# Side-chain changes in a minibinder against a thioredoxin domain-containing protein

The target, a thioredoxin domain-containing protein (possibly a single domain of it): MFATFKKIALGALVAASLMQGAAHAAPPAAAPQAPEFTGIDKWLNSEPLTIESLRGKVVLVDFWTYTCINCIRTLPYVTSWHQKYKDQGLVVVGVHTPEFPFERSTPNVEKALQRFGISYPVAQDNRYATWSAYRNQYWPAAYLIDKQGRVVYSHFGEGRYQETEAEIQRLLAQPG

The starting minibinder, 63 residues long: MTDEELDELEEESLRAMVEAERRGDRRALRAAIQRAYERFSERSDPDVLYDRFLRVLLALRRQ

Here is the predicted structure of the unmutated complex.
Amino acid sequence: MFATFKKIALGALVAASLMQGAAHAAPPAAAPQAPEFTGIDKWLNSEPLTIESLRGKVVLVDFWTYTCINCIRTLPYVTSWHQKYKDQGLVVVGVHTPEFPFERSTPNVEKALQRFGISYPVAQDNRYATWSAYRNQYWPAAYLIDKQGRVVYSHFGEGRYQETEAEIQRLLAQPG
Amino acid sequence: MTDEELDELEEESLRAMVEAERRGDRRALRAAIQRAYERFSERSDPDVLYDRFLRVLLALRRQ
Repeated sequence: MFATFKKIALGALVAASLMQGAAHAAPPAAAPQAPEFTGIDKWLNSEPLTIESLRGKVVLVDFWTYTCINCIRTLPYVTSWHQKYKDQGLVVVGVHTPEFPFERSTPNVEKALQRFGISYPVAQDNRYATWSAYRNQYWPAAYLIDKQGRVVYSHFGEGRYQETEAEIQRLLAQPG
Repeated sequence: MTDEELDELEEESLRAMVEAERRGDRRALRAAIQRAYERFSERSDPDVLYDRFLRVLLALRRQ
């Protein structure tokens, strides 16, 4: 199945002199810079991280909370991506934004990380500061951030795991 | 609580959560999770009971 309209690989556009005028057109707007991890109460499984310090890496930001059943069903995919791609430059950051008051407890989150087999960095977002900075509205929510710190893909809820993984691979293949 | 009583509590909690989820009743699901947490969070042995609470959540994943 090929929607092959031949790329204009035949080379120069017919209006080469008009291309000078088109070359002065403003480029498309760049994808927005990812908000920083702000207002984090505690980092688990890592030292504190920043989007700035993660330049050159592809970052998957996963908003979750451990009583969220849809989040729990998503975890096998997120943990698999962490294991599969961490040595290729993927950094997963689980932003734990609590739904219930008891989910704010660091010991409770630590036990959930252990039970659920989560070894990637987790940021406790008890005050919803990072959630609000991303304008997030859902559990779970995934944001992919390219090597230049720009949010280039998002997915809300369960599902679309093949598409999300394909985007991870595409971003990892881009130059530095 | 005995292990048998804890097993029964796990089964009751899971059944309540599964039923609420199948109905699409978010309010009932949230209440079932809160109730399970409270019942598993006995002050005398919170680590053991809390681990059982987490097991119920994982079991719901397979539903």

## The site

The target offers aromatic and aliphatic surface through Tyr66, Thr67, Ile69, Ile72, Phe100, Phe102, Ala112 and Phe116. Alongside lie polar Asn108, acidic Glu99, and basic Arg73, Lys111 and Arg115. The binder meets this site mainly with helices 2 and 3.

All structures and outcomes here are model-based predictions, untested by experiment. Each mutant is made from, and compared with, the best design so far, called the parent sequence. Changes always refer to the binder.

## Y50I

Next to the parent sequence, the Y50I mutant is predicted to bind the target far worse. Tyr50, on helix 3, lies against the target's Tyr66, Asn108 and Lys111, hydrogen bonding to Tyr66 and the Asn108 backbone. The mutant cannot be placed reliably on the target, perhaps because short, branched isoleucine cannot cover the same surface as a flat ring.

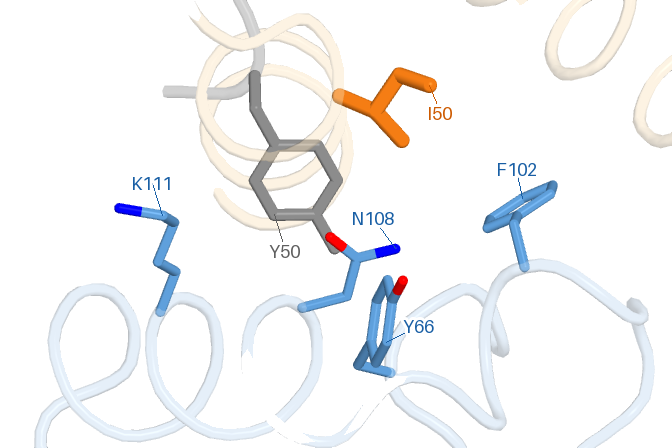
Y50I overlaid on the parent's pose, with the old side chain gray, the new one orange, and target Tyr66, Phe102, Asn108 and Lys111 blue. The close-ups each come from a single predicted structure, whose polar contacts are dashed; the text follows the consensus of the predictions, so the two can differ.

## E21L and D47I

With E21L and D47I, the modelled association deteriorates sharply. In the parent, Glu21 on helix 1 forms a salt bridge with target Arg73, and Asp47 on helix 3 forms another with target Lys111. Hydrophobic replacements can make neither, which may explain why no dependable binding mode emerges.

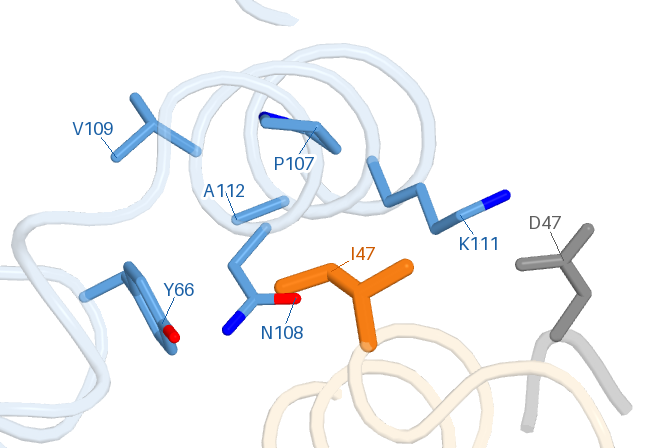
D47I overlaid on the parent's pose, near target Tyr66, Pro107, Asn108, Val109, Lys111 and Ala112.

## E21R and Q34E

Take the E21R/Q34E mutant versus the parent sequence: predicted binding is much weaker. Its placement is uncertain, but the old contacts suggest why it suffers. Arg21 would face its former salt-bridge partner, target Arg73, with a like charge, while Glu34 on helix 2 would put a charge where glutamine rests on target Phe100.

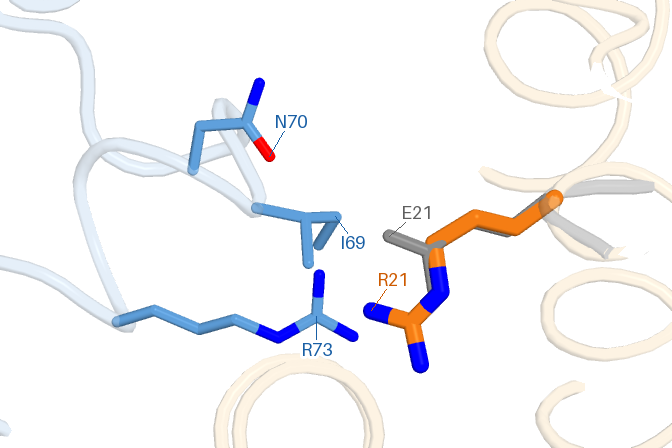
E21R overlaid on the parent's pose, near target Ile69, Asn70 and Arg73.

## Y50F

Compared with the parent sequence, Y50F is predicted to bind better. Phenylalanine keeps the packing against target Tyr66, Asn108 and Lys111 while giving up the hydrogen bonds; elsewhere, binder Arg61 leaves target Pro76. The ring appears to be what matters, and the hydroxyl's bonds may not repay the cost of removing it from water. Y50F is carried forward.

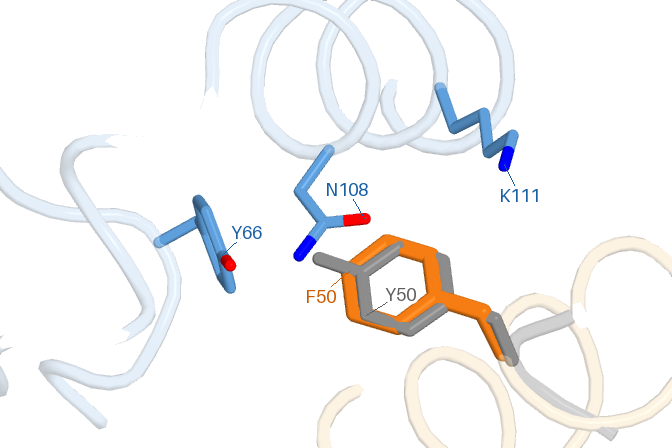
Y50F beside target Tyr66, Asn108 and Lys111.

## F53I and R55W

With F53I and R55W, computed binding falls steeply. On helix 3, Phe53 touches target Thr67 and Phe102, and Arg55 lies against target Arg115 despite their like charges. Neither replacement keeps a stable contact. Binder Asp47 and Leu54 also lose packing against target Lys111, and Leu54 against Tyr66, so lost packing probably outweighs any relief of repulsion.

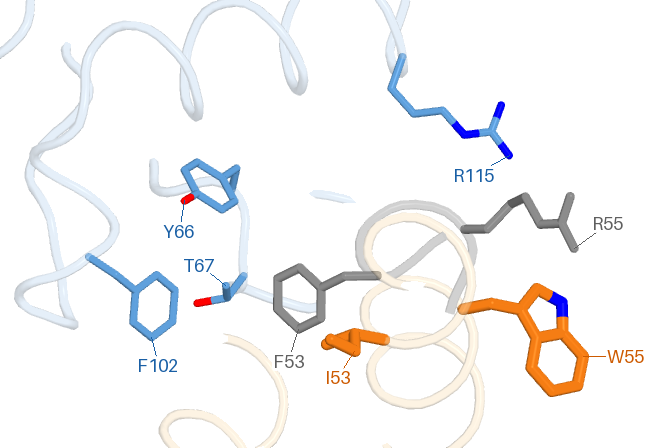
F53I and R55W with target Tyr66, Thr67, Phe102 and Arg115.

## Y37L and F50L

Set Y37L/F50L against the parent sequence, and the mutant is expected to bind far more weakly. Leu37 on helix 2 still reaches target Phe102, but Leu50 misses target Tyr66, keeping Asn108 and Lys111. Packing also disappears between binder Ile33, Asp47 and Phe53 and target Phe100, Lys111 and Phe102, respectively. New contacts from Leu57 and Arg61 to target Ile72 apparently cannot compensate.

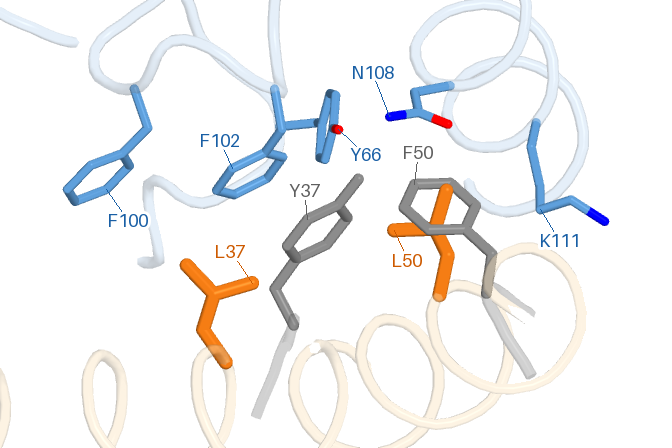
Y37L and F50L with target Tyr66, Phe100, Phe102, Asn108 and Lys111.

## D51Q

The D51Q mutant is predicted to bind about as well as the parent sequence. Asp51 on helix 3 forms a salt bridge with target Arg115, whereas glutamine only grazes Arg115 and Lys111. This bridge seems to add little net stability. The parent keeps Asp51.

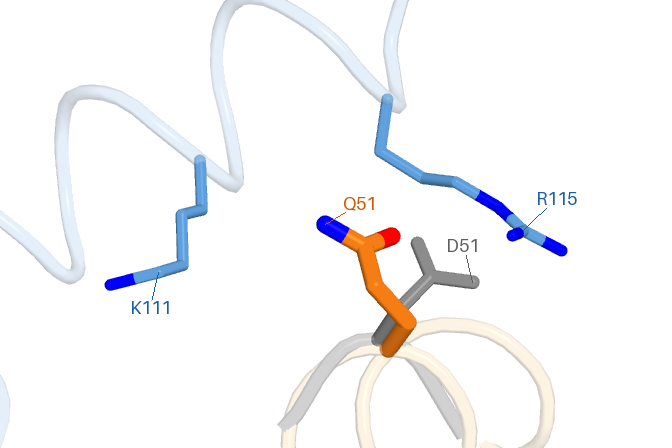
D51Q beside target Lys111 and Arg115.

## D51E and R61A

With D51E and R61A, the modelled association improves greatly. Glu51 preserves the bridge to target Arg115. Near the end of helix 3, Ala61 gives up arginine's packing against target Arg73 but retains the backbone hydrogen bond to it and the contact with Ile72. Binder Leu57 also gains target Ile69.

Removing a positive charge beside Arg73 plausibly helps, as might glutamate's longer reach, but the contributions cannot be separated. Both changes enter the parent sequence.

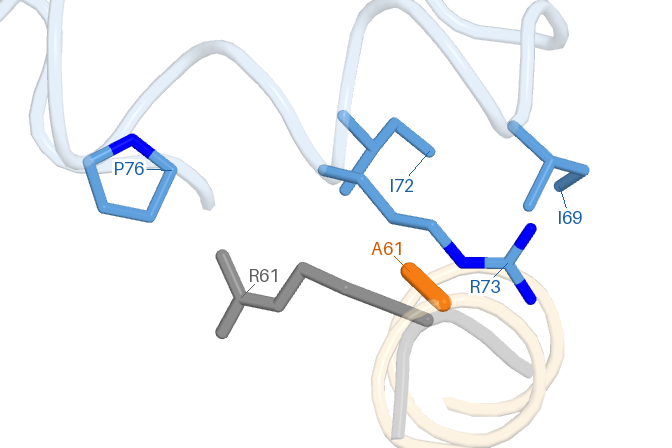
R61A with target Ile69, Ile72, Arg73 and Pro76.

## Y37W and L60D

Relative to the parent sequence, Y37W/L60D is predicted to bind far worse. Tyr37 normally meets target Phe102, while Leu60 on helix 3 covers target Ile69 and makes a backbone hydrogen bond to Arg73. The mutant yields no trustworthy complex. A carboxylate against Ile69, an oversized ring against Phe102, or both could be responsible.

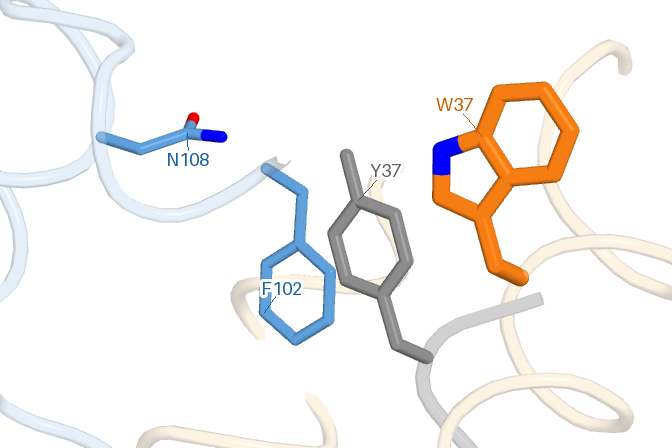
Y37W overlaid on the parent's pose, near target Phe102 and Asn108.

## L58Q

With L58Q, predicted binding seems to hold. Leu58 on helix 3 rests against target Arg115 and Phe116; glutamine keeps both contacts and adds a hydrogen bond to Arg115. That bond may simply offset the loss of hydrophobic character. The change is not retained.

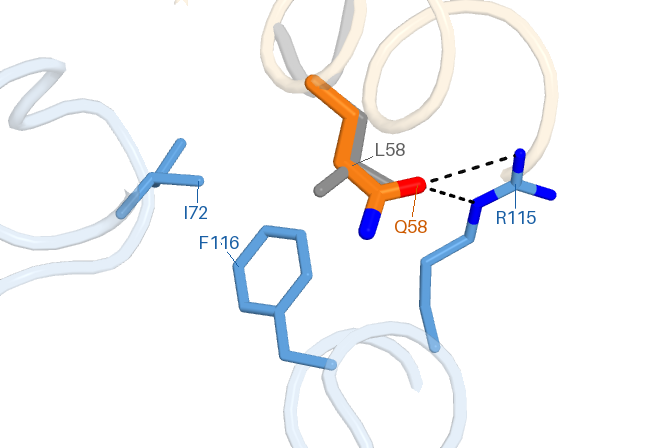
L58Q with target Ile72, Arg115 and Phe116.

## L57Y

Now L57Y versus the parent sequence: the mutant's computed binding is much weaker. Leu57 on helix 3 nestles among target Tyr66, Thr67 and Ile69, whereas tyrosine touches Thr67 and Ile72. Binder Gln34 also loses target Phe100, and Leu54 loses target Lys111. The larger, stiffer side chain probably fits this space poorly.

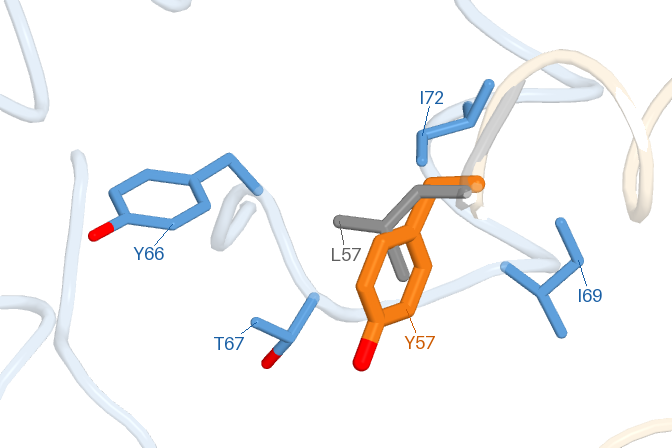
L57Y with target Tyr66, Thr67, Ile69 and Ile72.

## S44D and L49G

Next to the parent sequence, S44D/L49G is expected to bind better. Neither position 44, in a loop, nor position 49, on helix 3, makes a lasting target contact before or after. Binder Gln34 gains target Phe102, but the contacts do not clearly explain the improvement. Both changes are carried forward.

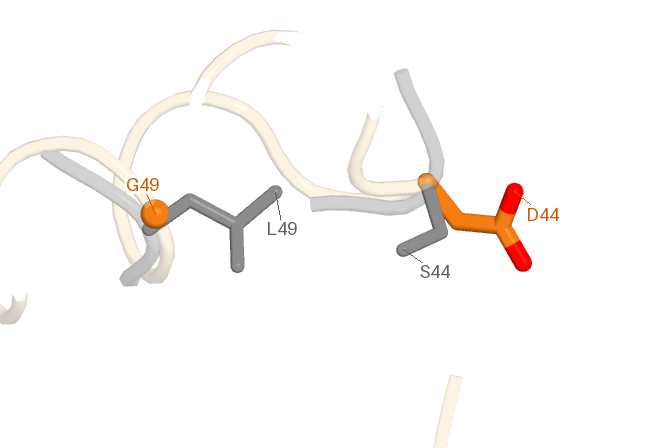
S44D and L49G, with no target residue near enough to draw.

## Q34R

With Q34R, the modelled association stays about level. Gln34 lies against target Phe100 and Phe102, while arginine keeps only Phe100, suggesting that this position's contact with Phe102 is dispensable. Gln34 stays in the parent.

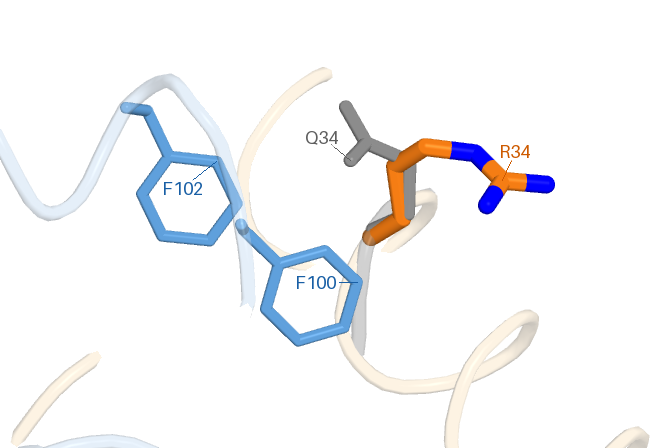
Q34R beside target Phe100 and Phe102.

## F50W and E51Q

Compare F50W/E51Q with the parent sequence: predicted binding is weaker. Trp50 keeps phenylalanine's target partners, Tyr66, Asn108 and Lys111. Gln51 hydrogen bonds to target Arg115, which Glu51 only brushes in this parent. However, binder Leu54 loses target Tyr66 and Lys111. The bulkier indole may hold the helix away, although its effect is not isolated.

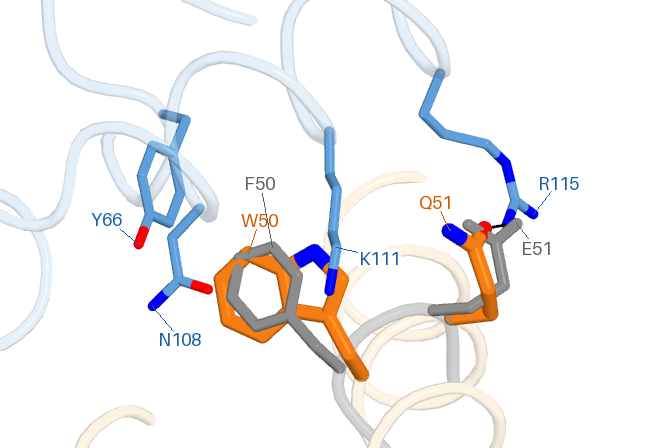
F50W and E51Q with target Tyr66, Asn108, Lys111 and Arg115.

## T2S and L58E

The T2S/L58E mutant and the parent sequence are predicted to bind about equally well. Position 2, in the N-terminal loop, stays off the interface. Glu58 retains leucine's packing against target Arg115 and Phe116 and adds a salt bridge to Arg115. Again, an extra polar bond here brings no evident gain, and neither change is kept.

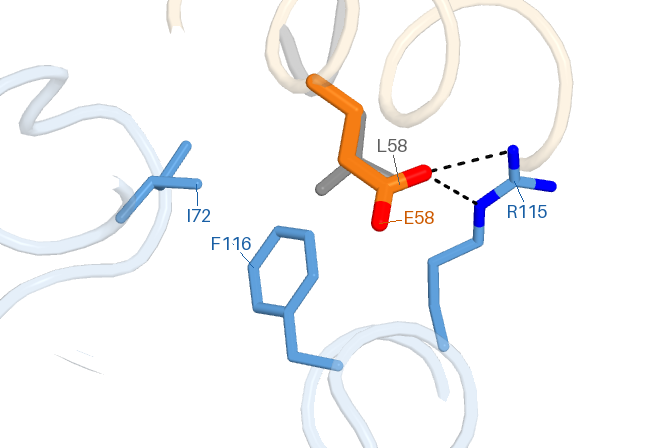
L58E with target Ile72, Arg115 and Phe116.

## Q34L

With Q34L, computed binding is essentially unchanged. Leucine touches target Phe100 and Phe102 just as glutamine does, so greater hydrophobicity seems to offer little here. The parent sequence stands.

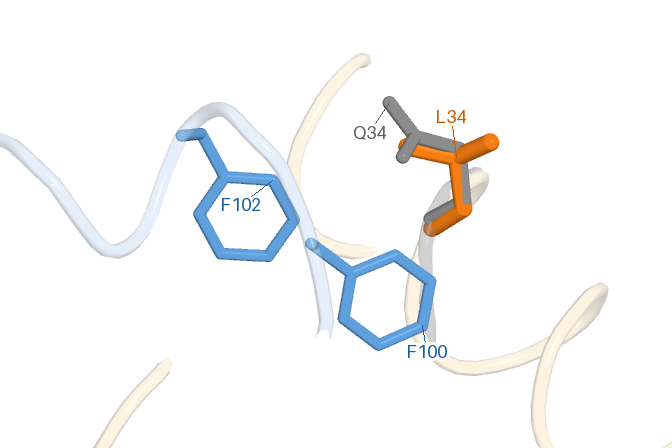
Q34L beside target Phe100 and Phe102.

## Y37E and E51L

Take Y37E/E51L versus the parent sequence: the mutant is expected to bind much more weakly. No reliable arrangement with the target emerges. Glu51 makes only glancing contact with target Arg115, so the likelier cause is replacing the Tyr37 ring with a charge beside target Phe102, though neither change is tested alone.

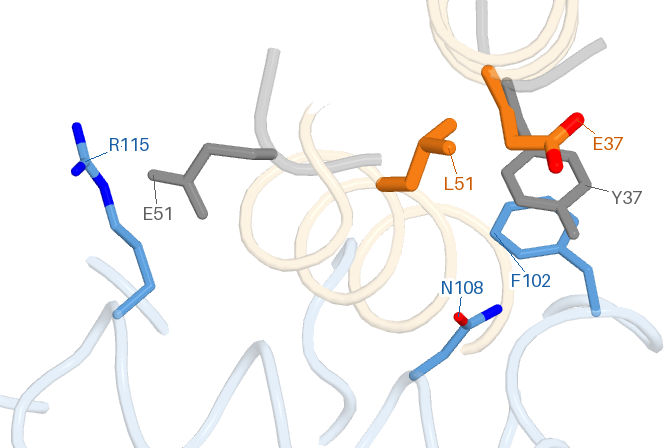
Y37E and E51L overlaid on the parent's pose, near target Phe102, Asn108 and Arg115.

## R23A and L57Y

Beside the parent sequence, R23A/L57Y is predicted to bind far worse. Position 23, on helix 1, has no persistent target contact with either side chain. Tyr57 keeps target Thr67 and Ile69 but loses Tyr66, while binder Leu54 gains target Phe116. Since L57Y alone also loses Tyr66 and fares badly, it is the probable cause.

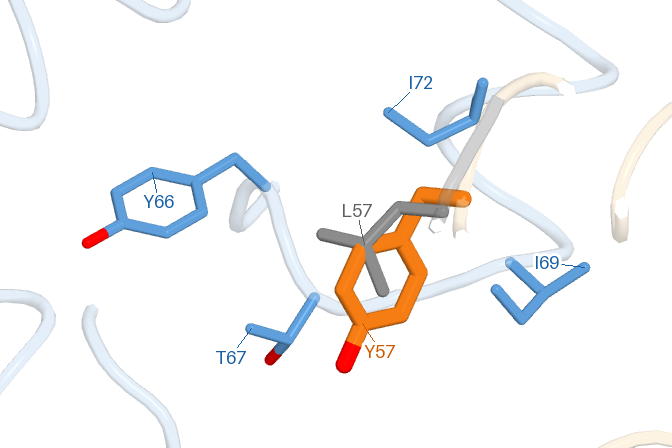
L57Y with target Tyr66, Thr67, Ile69 and Ile72.

## F53M

With F53M, the modelled association seems to hold. Phe53 sits against target Thr67 and Phe102, whereas methionine merely skims Tyr66 and Phe102. The contacts do not explain this tolerance, though flexible methionine may suit the helix better than branched isoleucine. Phe53 is retained.

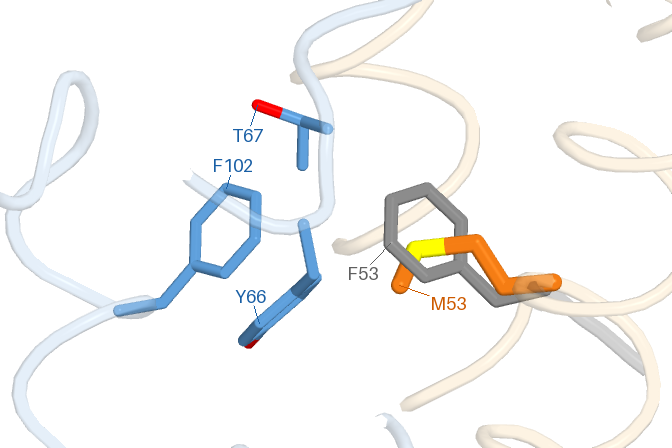
F53M with target Tyr66, Thr67 and Phe102.

## The resulting design

The best design overall carries S44D, L49G, Y50F, D51E and R61A. It is predicted to bind far better than the start, with a confidently modelled interface.

Its sequence: MTDEELDELEEESLRAMVEAERRGDRRALRAAIQRAYERFSERDDPDVGFERFLRVLLALARQ

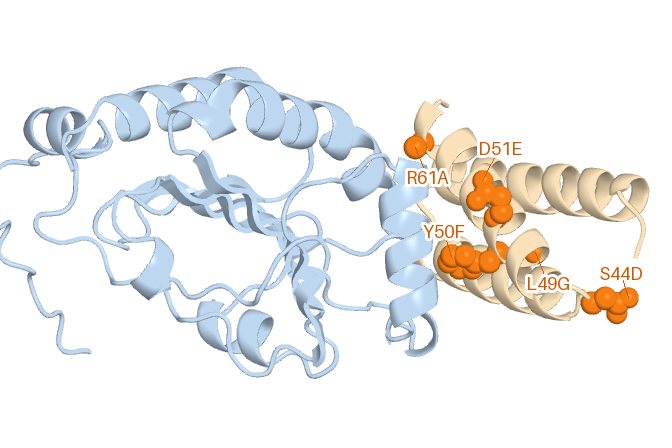
The whole final complex, with the target pale blue, the binder pale orange, and side chains that differ from the start as orange spheres.

## What this target wants from a binder

The predictions favor closely fitted nonpolar side chains on helix 3. The clearest preferences are phenylalanine at binder position 50, against target Tyr66, Asn108 and Lys111, and leucine at 57, against target Tyr66, Thr67 and Ile69. Evidence from paired changes also supports keeping Tyr37 against target Phe102, Leu60 against target Ile69, and the acidic Glu21 and Asp47 opposite target Arg73 and Lys111. Binder Arg30, Ile33 and Leu54 contribute contacts but are never varied.

Alanine at binder position 61 is favored together with glutamate at 51, as is the pair Asp44 and Gly49 outside the contact surface. Other positions allow some freedom: 34 accepts arginine or leucine, 51 glutamine, 53 methionine, and 58 glutamine or glutamate.

The predictions argue against isoleucine at 50 and tyrosine at 57. Less directly, they discourage leucine or tryptophan at 50, replacing Tyr37, aspartate at 60, removing the acids at 21 and 47, and combining F53I with R55W. Across the series, they reward preserving the packing around the target's aromatic residues more than adding hydrogen bonds.